# An antibody Fv against an Enterococcus HNH endonuclease

The binder covered a helical stretch of an Enterococcus HNH endonuclease, where hydrophobic and charged side chains mingle, along with neighbouring loops rich in acidic residues. All structures and effects on binding here were computed, not measured.

Target: MPIDSFYKSKRWIKKKNAILRRYQYECQESKRYGIRVKAEMVHHIYPRKEYPELAFVDWNLLPLTHKKHNMFHDRENDEIIGEGLYWQRKRQKEFERWKKDRESPPPFEI

Starting design: VH: EVQLVESGGGLVQPGGSLRLSCAASGFTVNYYAMHWVRQAPGQGLEWVAYILAFFEKTSYADSVKGRFTISADTSKNTAYLQMNSLRAEDTAVYYCARELSMNPFSSGGFVLDYWGQGTLVTVSS VL: DIQMTQSPSSLSASVGDRVTITCRASQSIYNYLAWYQQKPGKAPKLLIYSASTLQSGVPSRFSGSRSGTDFTLTISSLQPEDFATYYCQQSRRFSDIITFGQGTKVEIK

Here is the predicted structure of the unmutated complex.
């Protein structure tokens, strides 16, 4: 897959490393099932494409293995599926509060 | 095969109440947003309400707020529309519909890919 | 609230004609727009979503496009089964409200 320039940015790398450290470098989905596995990436619970203003917001960021992250996505439709929906529900109060404080999301015209 | 079957329509007097049911098969109502859309005789489509059962979220059109309540019973795989304080302008065919995607927060938006055949509600003295 | 202004309200056309229906949003909805077909006595059927994505099983003669807040449904060569009423629908989730256009009736000439 081509690398998005967002994920190479110094700001993202700094935030990603801070989030990984905060969660003791543990995959949070594996942890739900009692399995301790090192996280390999940080997932956006509410996707960055649809919600760019949430890209750096701590409650929207979730350490995962690549395997768990792939299980959260429908690659053909670019959609969150499966246990990815559980994490969206777990953060739903924060999301709805953010939405009430904002009038609309940025358009996806680019 | 996805199917939606509405029931509970009929004739009711102004001020009365009626409960519509939408029995679903081929998917679980827990993970898809379920909508009610109505169409008055000879008129266009008017959205009424939706429920996201998994997310415990509902939304209503202004024309029905405070009078209608949408709910779901996931054990029966059924959505409901409780209609109270009915008025003549509530006369319509009521359709239930399912959203296209299990992911209500990304891509596409509110897109309704499966519809029932509708149930007629007539509010008349 | 977002208003959807659909035009024309009706049109007459012959089999084989190119048909164009327009829908204008009162404010930006990006590409969050769907098109539905409804025949008398039947429930609506999804044709297009995300402004231009064709629903599975819908013939390729149907297409959708967007220019700013103006949206177009095109039928490249009208068939006998295409005589119906067509609705656009604003599908932007951020508002939690769904809005339909008033409809366009396509009649046989």
């Amino acid at each position: 897959m081509p690398i998005d320039s967002f994920y190479k940015s110094k700001r993202w790398i700094k935030k990603k490393n801070a989030i990984l450290r905060r969660y003791q470098y543990e995959c949070q989905e594996s942890k739900r099932y009692g399995i301790r596995v090192k996280a390999e990436m940080v997932h956006h619970i509410y996707p960055r494409k649809e919600y760019p203003e949430l890209a750096f917001v701590d409650w929207n960021l979730l350490p995962l293995t690549h395997k768990k992250h792939n299980m959260f996505h429908d690659r053909e439709n670019d959609e969150i599926i499966g246990e990815g929906l559980y994490w969206q529900r777990k953060r739903q109060k924060e999301f709805e509060r953010w939405k009430k404080d904002r009038e609309s999301p940025p358009p996806f015209e680019i | 095969e996805v199917q939606l079957v509405e029931s509970g329509g009929g004739l009711v007097q102004p001020g009365g109440s009626l409960r519509l049911s939408c029995a679903a098969s081929g998917f679980t109502v827990n993970y898809y947003a379920m909508h009610w859309v109505r169409q008055a005789p000879g008129q266009g489509l008017e959205w009424v309400a939706y429920i996201l059962a998994f997310f415990e979220k509902t939304s209503y059109a202004d024309s029905v707020k405070g009078r209608f309540t949408i709910s779901a019973d996931t054990s029966k795989n059924t959505a409901y529309l409780q209609m109270n304080s009915l008025r003549a302008e509530d006369t319509a065919v009521y359709y239930c519909a399912r959203e296209l995607s299990m992911n209500p927060f990304s891509s596409g938006g509110f897109v309704l890919d499966y519809w029932g055949q509708g149930t007629l509600v007539t509010v008349s003295s | 609230d977002i208003q959807m202004t659909q035009s024309p309200s009706s049109l007459s056309a012959s089999v084989g004609d190119r048909v164009t229906i327009t829908c204008r949003a009162s404010q930006s909805i990006y590409n969050y727009l769907a098109w539905y077909q409804q025949k008398p006595g039947k429930a609506p059927k999804l044709l297009i979503y995300s402004a231009s994505t064709l629903q599975s099983g819908v013939p390729s003669r149907f297409s959708g496009s967007r220019s700013g807040t103006d949206f177009t449904l095109t039928i490249s060569s009208l068939q006998p089964e295409d005589f119906a009423t067509y609705y656009c629908q604003q599908s932007r989730r951020f508002s939690d409200i769904i809005t339909f256009g008033q409809g366009t009736k396509v009649e046989i000439k």

HC and LC denote the binder's heavy and light chains, and numbering is sequential along each chain. Every variant was built on the working design, the best up to that point.

## 1. HC p.Phe105Tyr/LC p.Ser28Asn/LC p.Asp96Leu

These mutations were predicted to make the binder far inferior to the working design. HC Phe105, in CDR-H3, had packed against target Tyr46, Gln88 and Phe95, while LC Asp96, in CDR-L3, formed a salt bridge with target Lys99. LC Ser28 had no stable contact. The variant could not be placed reliably. Burying a hydroxyl or losing the salt bridge might have been responsible.

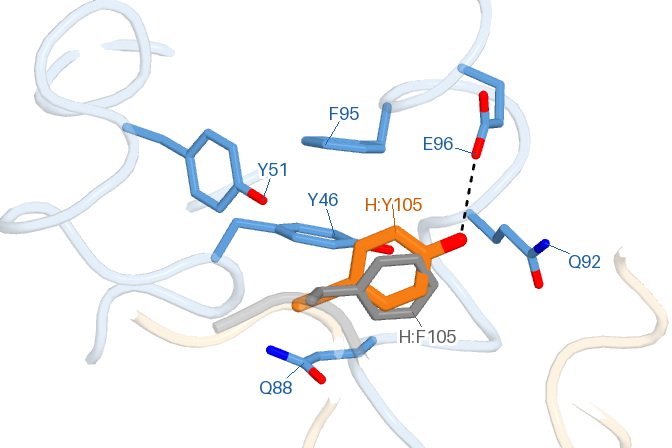
HC p.Phe105Tyr with target Tyr46, Tyr51, Gln88 and Phe95, showing the old side chain in gray, the new one in orange and target residues in blue. Here and below, any dashes link polar atoms that lie close in one sampled model; the text goes by what most predictions agree on, which may be fewer bonds.

## 2. HC p.Lys57Arg/HC p.Pro104Arg/LC p.Tyr30Phe

Carrying these mutations, the binder was expected to attach much less firmly. HC Lys57, in CDR-H2, had paired with target Glu96, and HC Pro104 grazed target Leu85. LC Tyr30, in CDR-L1, had hydrogen-bonded to the backbone of target Phe108. No dependable pose emerged. Replacing proline may have loosened CDR-H3, and phenylalanine lacks tyrosine's hydroxyl, but neither effect was isolated.

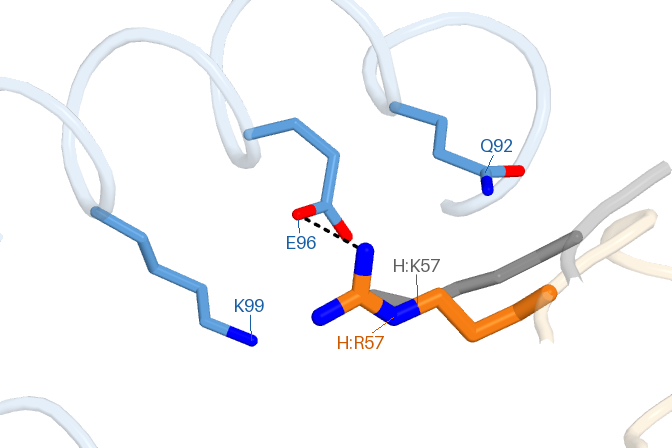
HC p.Lys57Arg with target Gln92, Glu96 and Lys99.

## 3. HC p.Tyr31Asn/HC p.Glu56Arg/LC p.Tyr30Asn

This combination appeared detrimental to predicted binding. Neither HC residue had engaged the target consistently, whereas LC Tyr30 had rested against target Phe108 and Glu109. Asparagine offers less packing surface, but the variant's pose was too uncertain to identify a cause.

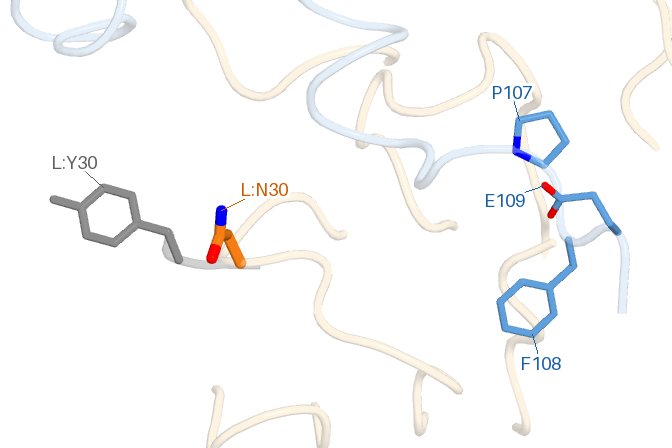
LC p.Tyr30Asn with target Pro107, Phe108 and Glu109.

## 4. HC p.Tyr31Asn

In this variant, the binder's modelled hold on the target was much weaker. HC Tyr31, in CDR-H1, had no lasting target contact, yet replacing it left the complex without a credible pose. The contacts did not explain this, though the ring may have supported nearby loops.

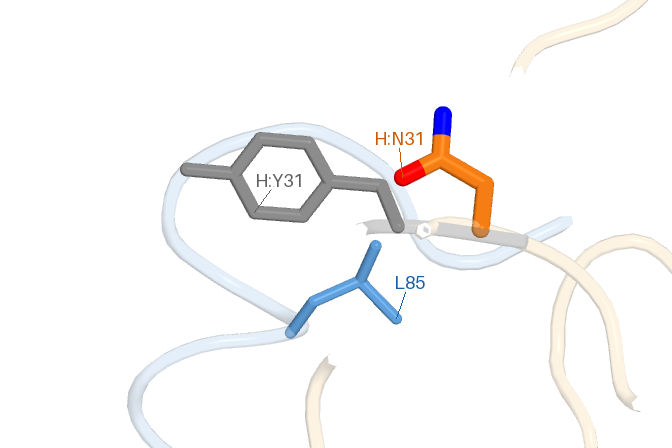
HC p.Tyr31Asn with target Leu85.

## 5. HC p.Phe54Leu/LC p.Tyr30Phe

With these mutations, the binder was computed to hold the target far less firmly. HC Phe54, in CDR-H2, had packed against target Leu85, Tyr86 and Arg89, and the variant's placement was uncertain. Leucine stays hydrophobic but lacks a flat aromatic face, which may have mattered here. LC residue 30 also lost its hydroxyl.

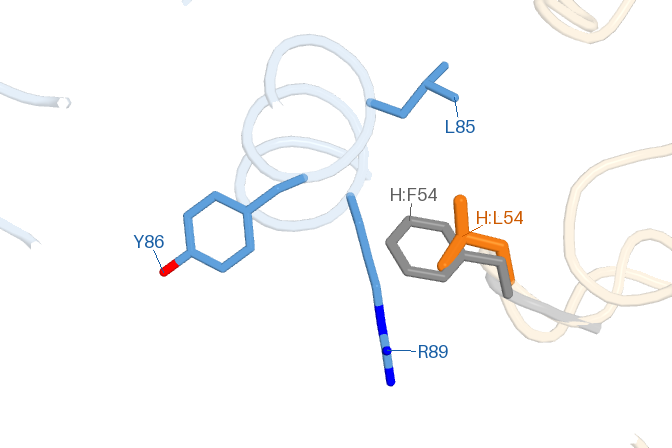
HC p.Phe54Leu with target Leu85, Tyr86 and Arg89.

## 6. HC p.Phe105Val

With this mutation, the binder was predicted to bind much less avidly. HC Phe105 had lain against target Tyr46, Gln88 and Phe95, its backbone hydrogen-bonded to target Tyr51. Valine yielded no trustworthy pose and was probably too short to fill this largely aromatic site.

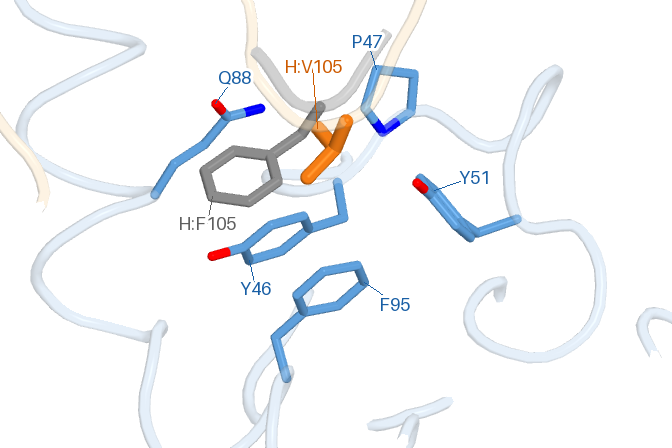
HC p.Phe105Val with target Tyr46, Pro47, Tyr51, Gln88 and Phe95.

## 7. HC p.Asn30Asp

In predicted binding, this mutation made the binder inferior to the working design, which was still the starting sequence. HC Asn30, in CDR-H1, had no persistent contact, and the variant did not dock convincingly. The contacts offered no explanation, although extra negative charge might suit the target's acidic loops poorly.

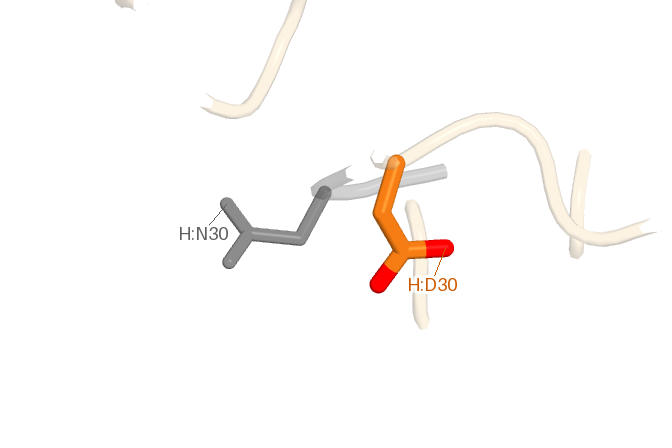
HC p.Asn30Asp, with no target residue close enough to draw.

## 8. HC p.Glu56Arg/HC p.Ser101Arg

Carrying these mutations, the binder was expected to attach more firmly, and the variant became the working design. In CDR-H3, HC Ser101 had hydrogen-bonded to target Glu79. The longer arginine formed a salt bridge with target Glu50 and a hydrogen bond to the backbone of target Asp78. LC Arg93 also gained a salt bridge with target Glu53, while HC Asn103 lost its packing against target Ile80.

HC residue 56, previously without a stable contact, now placed a positive charge near target Arg89. A better charge match with the acidic loops plausibly outweighed that repulsion, but the mutations' contributions were not separated.

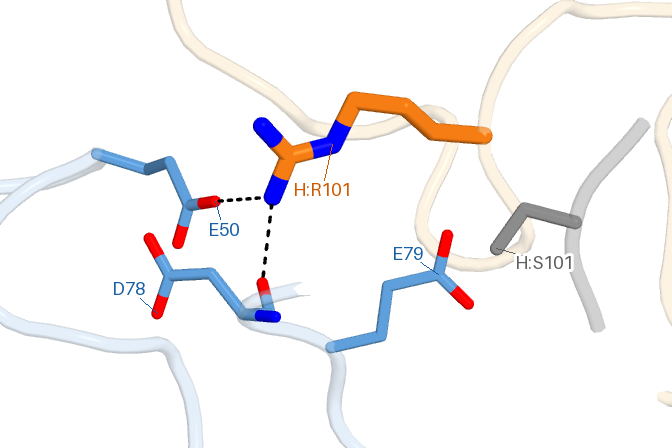
HC p.Ser101Arg with target Glu50, Asp78 and Glu79.

## 9. LC p.Tyr30Asn

This mutation appeared strongly detrimental to predicted binding. In the new working design, LC Tyr30 only brushed target Pro106, yet asparagine left no reliable pose. So light a contact did not account for the drop.

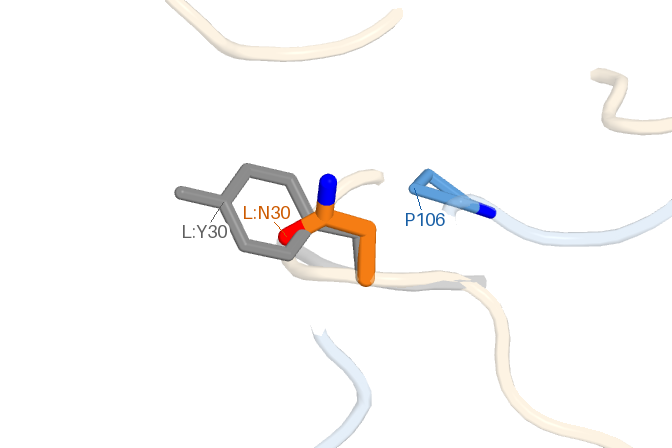
LC p.Tyr30Asn with target Pro106, the variant overlaid on the earlier design's pose.

## 10. HC p.Asp113Ala

In this variant, the binder's modelled hold was stronger, and the mutation was carried forward. HC residue 113, near the base of CDR-H3, made no stable target contact before or after. The benefit was presumably indirect, perhaps through loop shape or reduced negative charge.

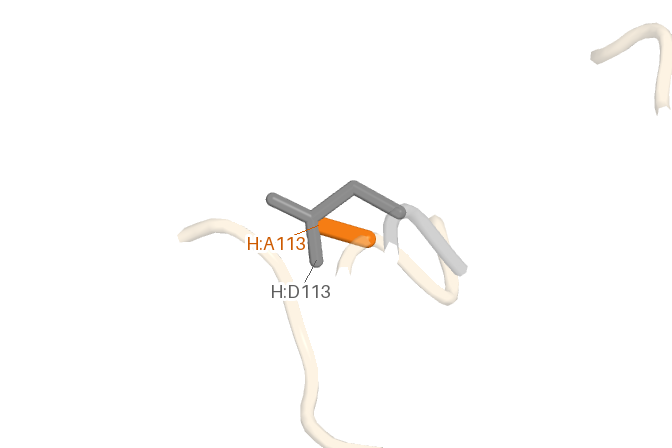
HC p.Asp113Ala, with no target residue close enough to draw.

## 11. HC p.Phe54Val/HC p.Arg56Glu/LC p.Tyr30Ser

With these mutations, the binder was computed to hold the target far less firmly. HC Val54 kept a backbone hydrogen bond to target Arg89 but lost the ring's packing against target Leu85, Tyr86 and Arg89. LC Ser30 gave up a glancing contact with target Ile110. Restoring HC Glu56 turned the repulsion with target Arg89 into a salt bridge, which apparently could not compensate.

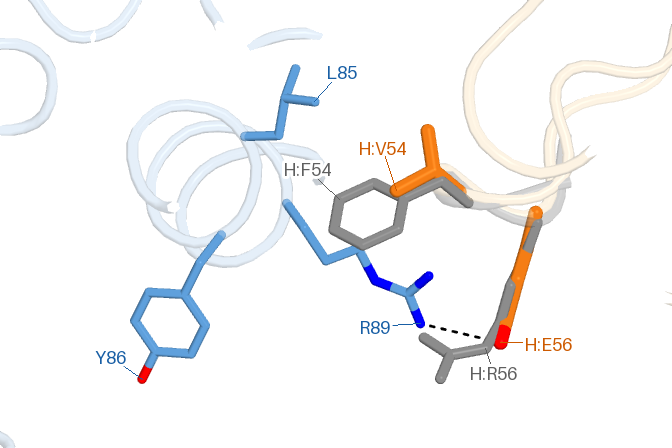
HC p.Phe54Val/HC p.Arg56Glu with target Leu85, Tyr86 and Arg89.

## 12. HC p.Tyr31Leu/HC p.Arg101Ile/LC p.Tyr30Asn

With this combination, the binder was predicted to bind much less avidly. HC Tyr31 had by now packed against target Leu85, a contact leucine did not keep. HC Arg101 had hydrogen-bonded to the backbones of target Asn77 and Asp78 and rested on target Glu79. Isoleucine, whose side chain cannot form such bonds, merely grazed the glutamate.

LC Asn30 had no stable contact, and the salt bridge from LC Arg93 to target Glu53 disappeared. These losses seemingly outweighed new packing by HC Phe55 and HC Phe105.

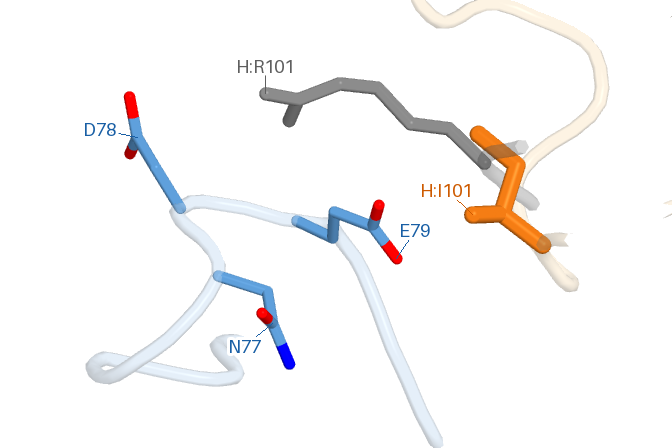
HC p.Arg101Ile with target Asn77, Asp78 and Glu79.

## 13. HC p.Phe54Gln

This mutation made the binder far inferior to the working design in predicted binding. Glutamine still packed against and hydrogen-bonded to target Arg89, but lost target Leu85 and Tyr86. HC Met102 also stopped packing against target Ile81. Together with the leucine and valine variants, this single mutation suggested that the site needed a broad aromatic side chain.

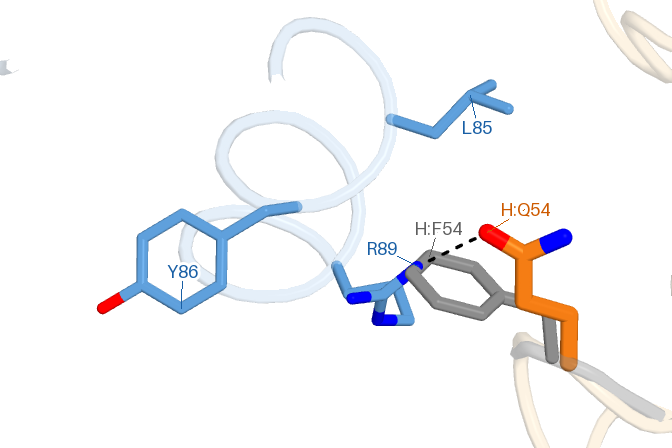
HC p.Phe54Gln with target Leu85, Tyr86 and Arg89.

## 14. HC p.Glu99Asp/LC p.Tyr30Asn/LC p.Arg92Thr

Carrying these mutations, the binder was expected to attach more firmly, and all were kept. HC residue 99 made no stable contact in either form, and LC Asn30 lost a faint contact with target Ile110. In CDR-L3, LC Arg92 had hydrogen-bonded to target Ser104, whereas threonine only skimmed target Glu103. HC Phe55 gained packing against target Leu85, and HC Arg101 lost its bond to target Asn77.

These shifts did not clearly explain the gain. LC p.Tyr30Asn had fared badly alone, so its effect probably depended on the surrounding sequence.

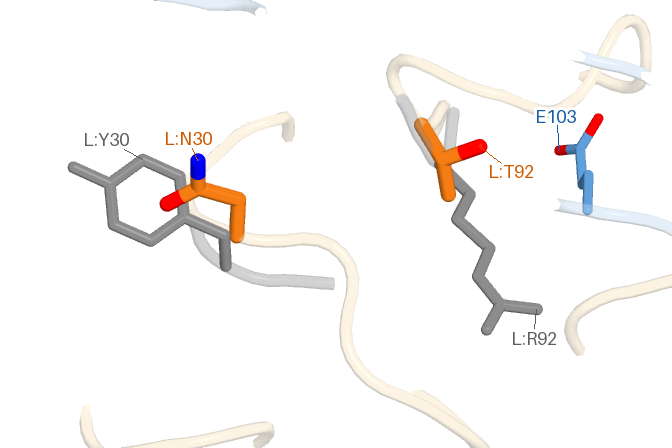
LC p.Tyr30Asn/LC p.Arg92Thr with target Glu103, the old binder overlaid on the new pose.

## 15. HC p.Met102Val

This mutation appeared detrimental to predicted binding. Valine still packed against target Leu85, but the backbone hydrogen bond from this CDR-H3 position to target Glu79 was lost. A β-branched side chain may have shifted the backbone, at a cost not repaid by new packing from HC Lys57 and HC Asn103.

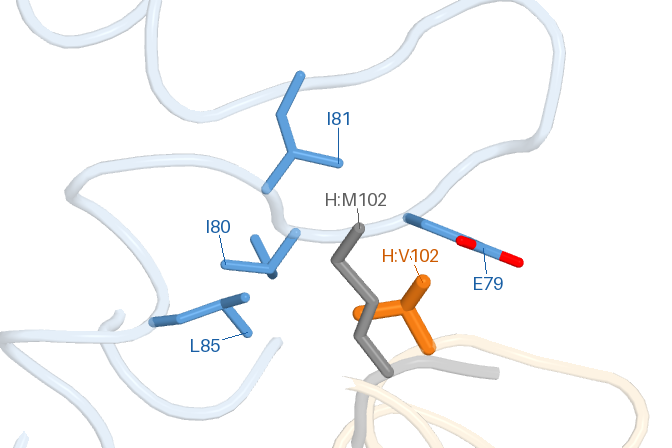
HC p.Met102Val with target Glu79, Ile80, Ile81 and Leu85.

## The final design and what the target favored

Variant 14 was the best overall, with a confidently modelled interface and far better predicted binding than the start. It carried HC p.Glu56Arg/p.Glu99Asp/p.Ser101Arg/p.Asp113Ala and LC p.Tyr30Asn/p.Arg92Thr.

Final design: VH: EVQLVESGGGLVQPGGSLRLSCAASGFTVNYYAMHWVRQAPGQGLEWVAYILAFFRKTSYADSVKGRFTISADTSKNTAYLQMNSLRAEDTAVYYCARDLRMNPFSSGGFVLAYWGQGTLVTVSS VL: DIQMTQSPSSLSASVGDRVTITCRASQSINNYLAWYQQKPGKAPKLLIYSASTLQSGVPSRFSGSRSGTDFTLTISSLQPEDFATYYCQQSTRFSDIITFGQGTKVEIK

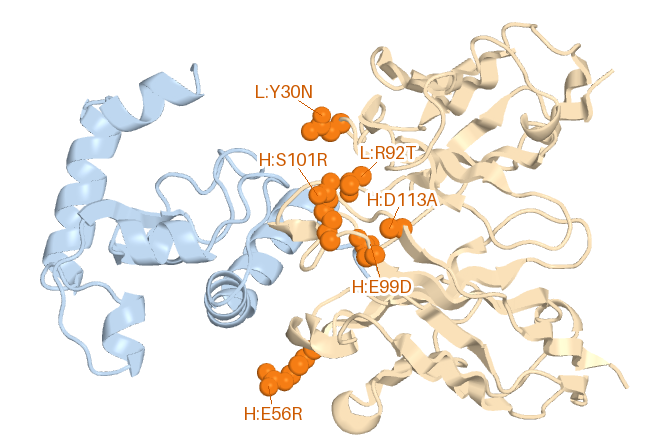
The whole final complex, with the target in pale blue, the binder in pale orange and side chains that differ from the start as orange spheres.

The predictions favored aromatic rings against the target's helical surface, particularly HC Phe54 on target Leu85, Tyr86 and Arg89, and HC Phe105 on target Phe95 and Lys99. Methionine at HC 102 was preferred to valine beside target Leu85. HC Phe55 and LC Phe94 added packing but were never varied.

Salt bridges joined HC Lys57 to target Glu96, LC Asp96 to target Lys99, and LC Arg93 to target Glu53, while HC Asn103 and Ser106 hydrogen-bonded to target Gln88. None was tested alone. The predictions also leaned toward a less acidic heavy chain, including Arg101 and Ala113, although neither was among the final design's main contacts.

They argued against smaller or polar replacements at HC 54, valine at HC 105, asparagine at HC 31 and aspartate at HC 30. Replacing LC Tyr30 was tolerated only alongside HC p.Glu99Asp/LC p.Arg92Thr, so even residues at the edge of the interface called for care.